A lone histidine stood out among the aliphatic and polar side chains at the edge of a β-sheet in the target, a phosphoesterase from Negativicutes.

Target sequence: MIIGVMSDSHGDYQAIEKAVKKIGVVDLWLHAGDCCTDAEFLKTLTGIQTIAVAGNCDWPNPQAEVDEFIEADGLKLWLTHGHRYEVKLNTHLLVDSAKQQAVNIAIYGHTHILENRHYGDVLVLNPGSVARPYFGAPSFMKLRIEKQVVTVEVLFLP

Starting minibinder, 88 residues: QRFLRRVLQYRGRVPAADLELFRSPDREGILRYLRDRLPADEALLRDDAALQLIVVIDVEDGQVYVGIGVVREASPDDEGEPAEVREN

In silico complex, binder last:
């Protein structure tokens, strides 16, 4: 299974189109929020199943849940935006929640900063912003999950 | 509920000759890559139904790095030990 992961696209449909062209074929899209309407565009553009979570820009009337859980190859993935966990300060609350929920991979956004780091038994991923990165080039991720191997690759837009 | 524990973490720079291994991942190929670099950890690299691999491909200053987590199913009664961390 090949999973595309992006976040914080903030209505930049051109950035989304560029990311889709660069990643190639995926089986599933994950969008970590800001905004869940961008995930609707992504689904319409690609015809691929898209799972999204509500970000802080979707308040007060979100069209998506605040948390989504994906099971793949015996692993539990948690998709959340992160704004409810003070992730701009640090990831401690997010990691604590992931451990309490027996999550193997936590995927979040909000900071517009790439992250891939282990916190004990939890892998914490942030794809950065596909539109408005805090540092460097716009970014997103490609996950491959099959045969008890998970591969996480960071991709950049020019 | 499965209890999965990371028992080994490897991080190293990826030689150009090995990049394709991580973009079209081969479970046995990745295990062989680790065994060649971590011969003292062979017992942790046993290929069986309890083994999961988590590979992170990262680019820093124009150099490609790989992080490889070896994850295994643990007993619910297992108190767990910290993952063995290796760098190259």
């Amino acid at each position: 299974m090949i999973i595309g992961v992006m976040s914080d696209s903030h209505g930049d449909y051109q950035a989304i189109e560029k990311a889709v062209k660069k990643i190639g074929v995926v089986d599933l899209w994950l969008h970590a929020g800001d905004c869940c309407t961008d995930a609707e565009f992504l689904k319409t553009l690609t015809g691929i199943q898209t799972i999204a979570v509500a970000g802080n820009c979707d308040w007060p009337n979100p069209q998506a849940e605040v948390d989504e859980f994906i099971e793949a190859d015996g692993l539990k993935l948690w998709l959340t935006h992160g704004h409810r966990y003070e992730v701009k300060l640090n990831t401690h609350l997010l990691v604590d929640s992931a451990k309490q929920q027996a999550v193997n991979i936590a995927i979040y956004g909000h900071t517009h900063i790439l992250e891939n780091r282990h916190y004990g038994d939890v892998l914490v991923l942030n794809p950065g912003s596909v539109a408005r990165p805090y540092f460097g080039a716009p970014s997103f991720m490609k996950l491959r999950i099959e045969k008890q191997v998970v591969t996480v690759e960071v991709l950049f837009l020019p | 509920q499965r209890f999965l524990r990371r028992v080994l973490q490897y991080r190293g720079r990826v030689p150009a000759a090995d990049l394709e291994l991580f973009r079209s991942p081969d479970r046995e190929g990745i295990l062989r890559y680790l065994r060649d670099r971590l011969p003292a950890d062979e017992a942790l690299l046993r290929d069986d139904a309890a083994l999961q691999l988590i590979v992170v491909i990262d680019v820093e200053d124009g150099q490609v790095y790989v992080g490889i987590g070896v994850v295994r199913e643990a007993s619910p009664d297992d108190e767990g030990e910290p993952a063995e961390v290796r760098e190259n």

All structures and effects on binding described here came from computation, not experiment.

That histidine, target H118, met R6 and Q9 on the binder's first strand, while binder R5 formed a salt bridge with target D121. The binder's second strand paired with target Q148 to V152 through backbone hydrogen bonds. Each trial made replacements in the parent sequence, the best design up to then.

In trial 1, R46A+D58E was predicted to improve binding. Binder loop position 46 had no lasting target contact with either side chain, and the longer E58, on the second strand, only grazed target N116, as aspartate had. Elsewhere, the backbone of binder S24 gained a hydrogen bond to target R144. Neither replacement could be credited alone, and both entered the parent sequence.

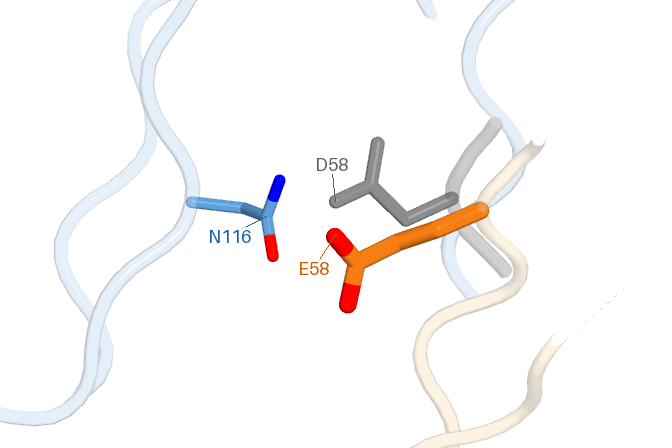
D58E near target N116, with the old side chain gray, the new one orange and target residues blue. Here and below, any dashes link polar atoms that lie close in one sampled model; the description keeps to bonds found in a majority of the models.

Introducing L53Q+I54L in trial 2 lowered predicted binding sharply. Binder L53 had rested against target V149 and I54 against V150, within the paired strand, but the variant could not be placed reliably. A polar amide at 53 or altered branching at 54 may have unsettled the pairing.

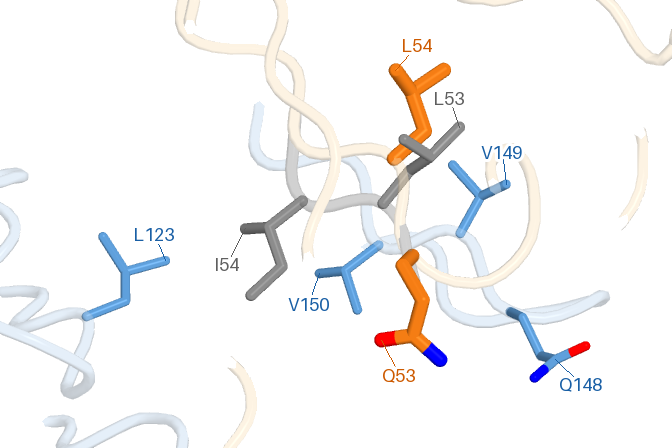
L53Q+I54L laid onto the parent's pose, with target L123, Q148, V149 and V150.

The V71Y variant of trial 3 was modelled as better able to bind. Valine on the binder's third strand had made no persistent target contact, whereas tyrosine hydrogen-bonded to target H118 and leaned against D121. Binder R6 gave up its own hydrogen bond to H118. The long ring and its hydroxyl probably bridged a gap that valine could not, and V71Y was carried forward.

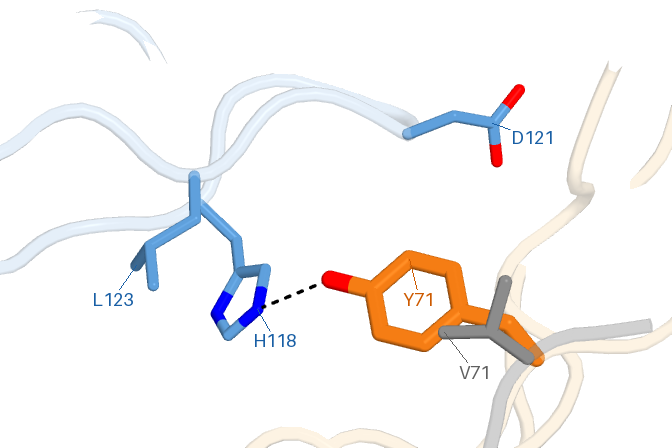
V71Y with target H118, D121 and L123.

After Q52R+L53M in trial 4, computed affinity was about level with the parent sequence, which was retained. Binder R52 lay against target L75 and Q148 as glutamine had, but hydrogen-bonded to the backbone of D73 instead of Q148. M53 preserved the strand pairing and the contact with V149, suggesting that a flexible nonpolar chain could stand in for leucine.

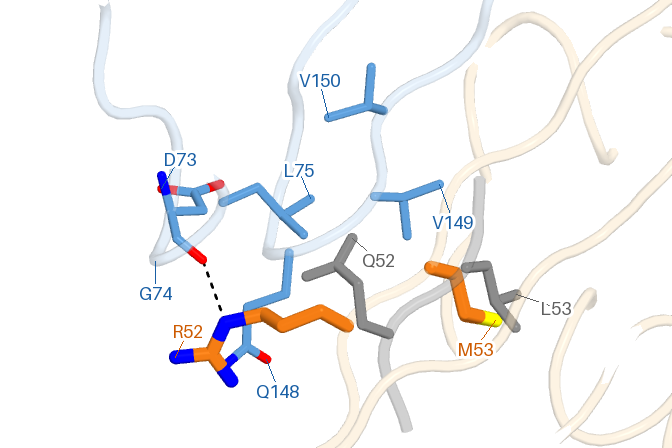
Q52R+L53M with target D73, L75, Q148 and V149.

With R27Q+L51N, trial 5, predicted binding deteriorated severely. Q27, in the binder's second helix, still touched target Q148 and V149, and N51 kept its backbone hydrogen bond to Q148. Binder P25 lost contact with V149, but so small a change hardly explained the drop.

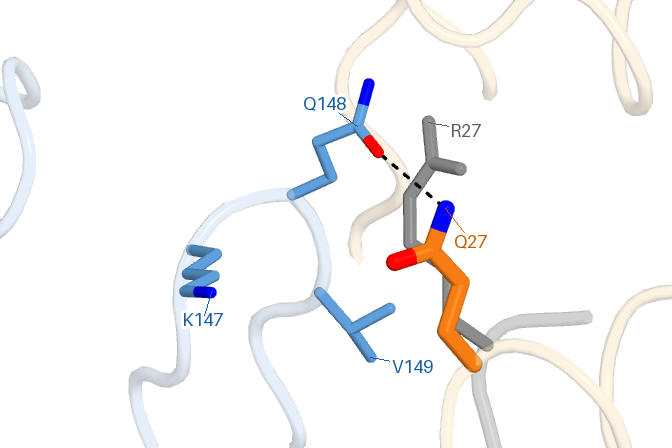
R27Q with target K147, Q148 and V149.

Introducing A50T+Q52I in trial 6 left expected binding essentially intact, and the parent sequence stayed. Binder loop position 50 only brushed target Q148, before and after. I52 retained the contacts with L75 and Q148 without glutamine's hydrogen bond, which therefore looked dispensable.

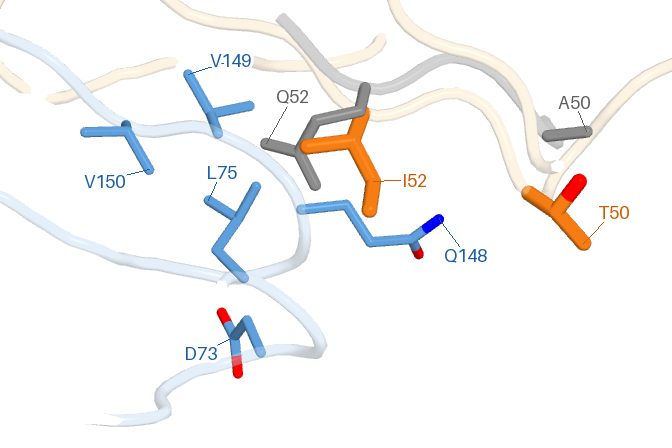
A50T+Q52I with target L75, Q148 and V150.

The L51H+E58R variant of trial 7 was predicted to be far less able to bind. Binder H51 kept the backbone bond to target Q148, but R58 lost touch with N116. The salt bridge from binder R23 to target E153 also disappeared, as did P25's contacts with E146 and V149. Charge reversal may have contributed, though both variants with a polar residue at 51 had now fared badly, perhaps because leucine supported the binder's own fold.

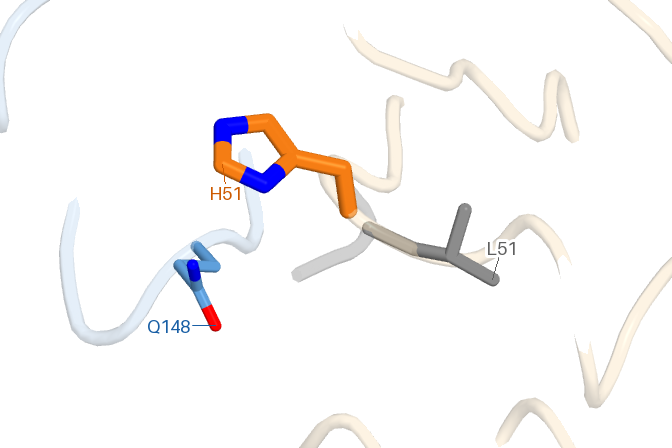
L51H beside target Q148.

After Q52L+E58H in trial 8, the binder showed a loss in computed affinity. Binder L52 sat against target L75 and Q148 without a hydrogen bond, much like the tolerated isoleucine. H58 fell away from N116, and the same R23 and P25 contacts vanished as in trial 7. Losing E58 was thus the likelier cause, although it was never tested alone.

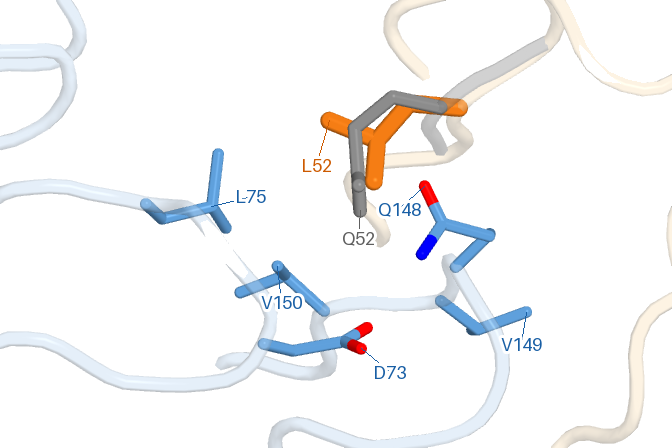
Q52L with target L75, Q148 and V150.

With Q52Y+L53W, trial 9, modelled binding fell steeply. Binder Y52 still met target L75 and Q148, though without the hydrogen bond, and W53 kept the strand pairing and the V149 contact. Binder R27 lost contact with Q148. Neighbouring aromatic rings may have crowded this edge, but the contacts offered little explanation.

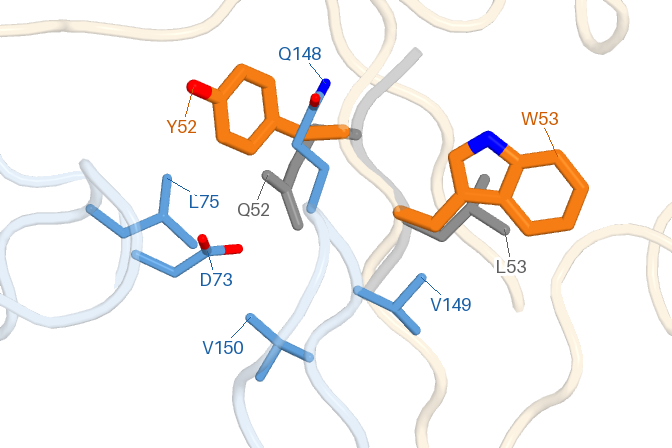
Q52Y+L53W with target L75, Q148, V149 and V150.

Introducing L53D+I54V in trial 10 greatly reduced predicted binding, and no dependable arrangement of the complex emerged. Aspartate put a charge where binder L53 had covered target V149, while valine shortened the side chain that had reached I105 and V150. As in trial 2, the cost could have come from either position.

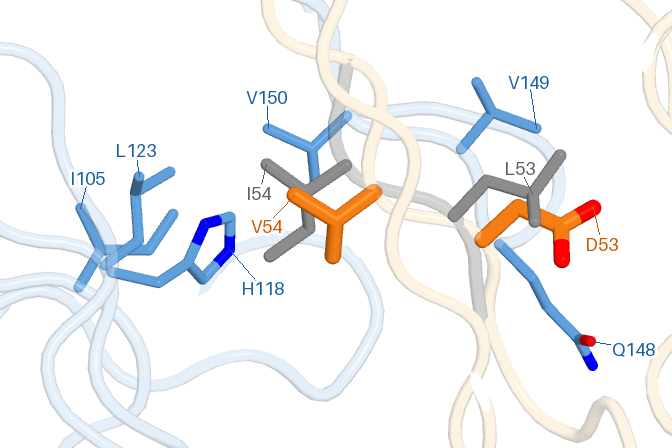
L53D+I54V with target I105, V149 and V150.

The V59P variant of trial 11 was expected to bind about as well as the parent sequence and was not kept. At the far end of the binder's second strand, valine had only skimmed target F156, while proline nestled against V154 and F156. Proline cannot donate a backbone hydrogen bond, but this position lay beyond the paired stretch, which probably made it tolerable.

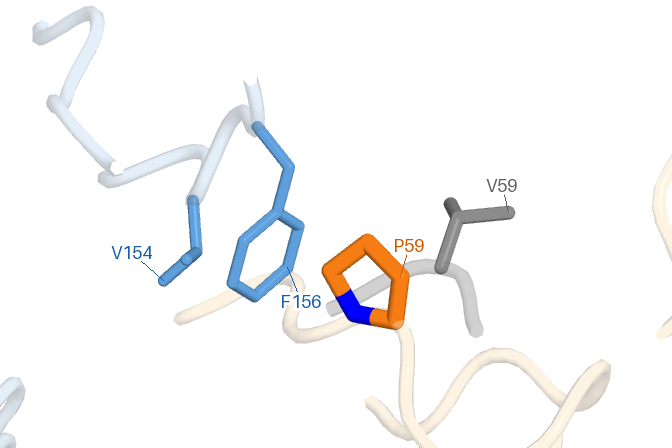
V59P with target V154 and F156.

After Q1W+A49Q in trial 12, predicted affinity was roughly unchanged, as was the choice of parent. The binder's N-terminal glutamine had touched target A102; tryptophan spread over E71 and K76 and hydrogen-bonded to the A102 backbone. Binder loop residue 49 still bonded to Q148 through its backbone, an interaction that needs no particular side chain.

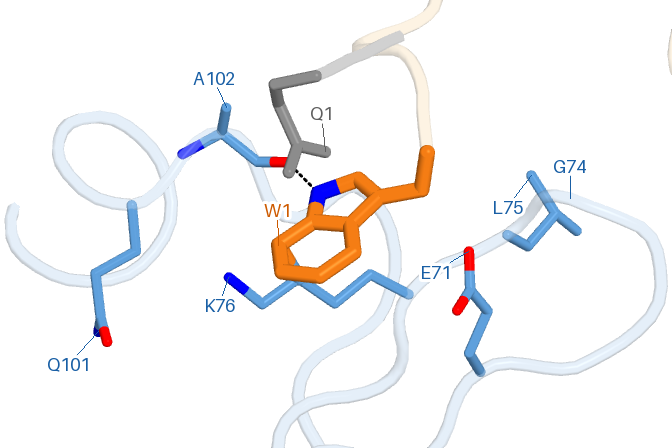
Q1W with target E71, K76 and A102, the old binder laid onto the new pose.

With R6H+D36R, trial 13, computed binding improved. Binder H6 kept arginine's contact with target H118 and its backbone bond to D121, but lost the hydrogen bond to G120. Position 36, in the second helix, had no stable target contact before or after. Binder R2 gained backbone pairing with target G74, and the D48 backbone bonded to Q148. The benefit may have been indirect and could not be assigned to either replacement; both joined the parent sequence.

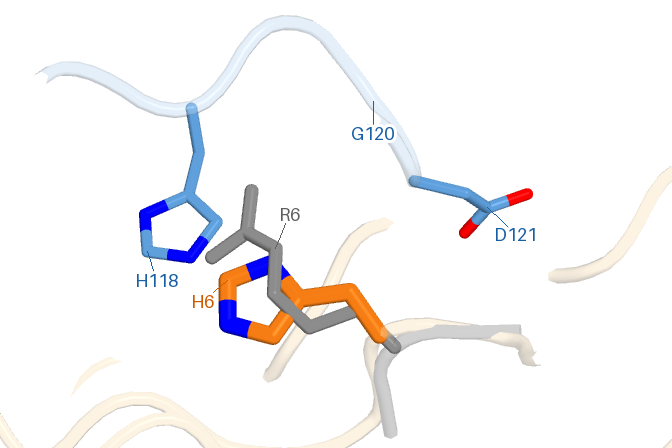
R6H with target H118, G120 and D121.

Introducing Q1F+R5W in trial 14 lowered expected binding substantially. Binder F1 lay against target E71, L75 and K76 but lacked glutamine's hydrogen bonds to A102 and N104. W5 scarcely reached D121, forfeiting the salt bridge, and binder R23, S24 and P25 lost interactions with E153 and R144. Since an aromatic residue had been tolerated at position 1, removing R5 was the stronger suspect.

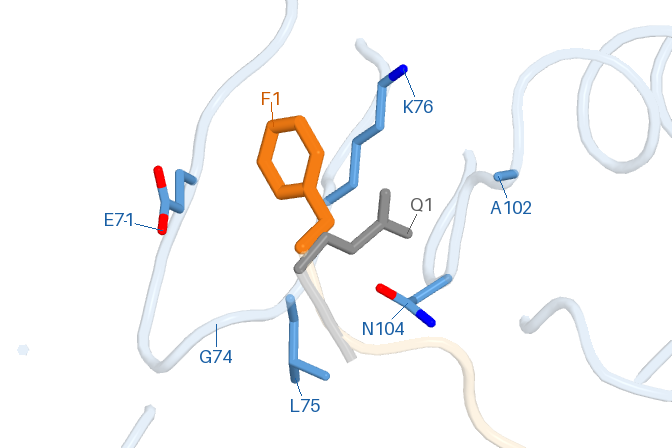
Q1F with target E71, L75, K76, A102 and N104.

The Q52V+V59R variant of trial 15 was modelled as about equally able to bind and was not adopted. The binder shifted: V52 took over L53's pairing with target Q148 and V150 and its contact with V149, while L51 moved against L75 and Q148, as though the strand had slipped by one residue. Binder R59 lost valine's faint contact with F156, and interactions with E153 and R144 were lost too. A similar prediction thus concealed a different arrangement.

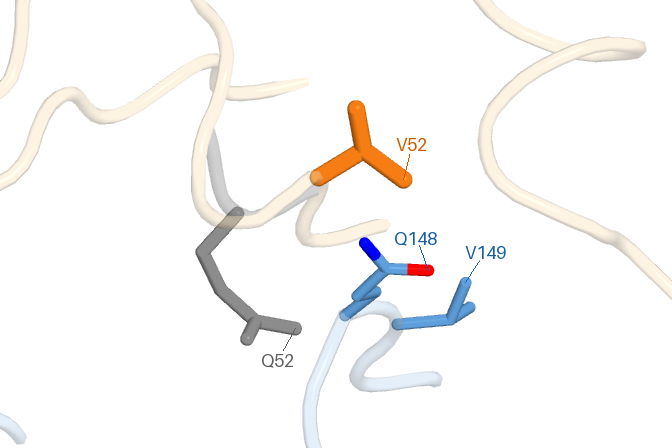
Q52V with target Q148 and V149, the old binder laid onto the new pose.

The best design was the trial 13 variant, carrying R6H+D36R+R46A+D58E+V71Y. It was predicted to bind far better than the start, through a confidently modelled interface.

Final sequence: QRFLRHVLQYRGRVPAADLELFRSPDREGILRYLRRRLPADEALLADDAALQLIVVIEVEDGQVYVGIGVYREASPDDEGEPAEVREN

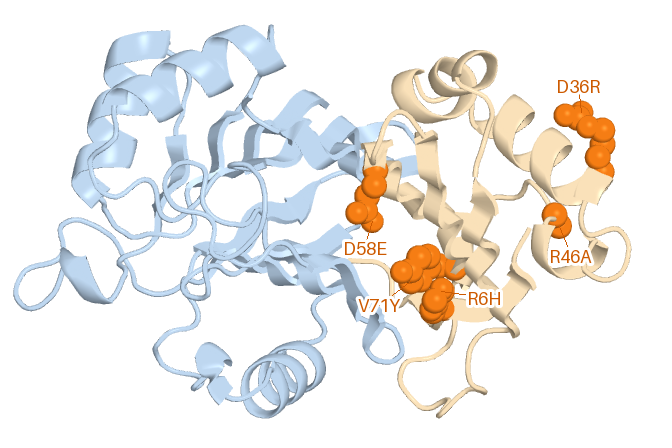
The final complex, target pale blue and binder pale orange, with side chains that differ from the start as orange spheres.

Overall, the predictions favored a binder strand paired along target Q148 to V154, with leucine or methionine at binder 53 against V149 and isoleucine at 54 against I105 and V150. Around that strand they favored tyrosine at 71 for target H118, with histidine at 6 alongside, arginine at 5 for D121, and glutamate at 58, which in the final model hydrogen-bonded to N116. Binder R23, S24 and P25 held the flank at target E153 and R144. Positions 52 and 59 were more permissive. The changes to avoid, all inferred from paired replacements, were polar residues at 51 or 53, aromatic rings at 52 and 53 together, arginine or histidine at 58, and loss of the positive charge at 5.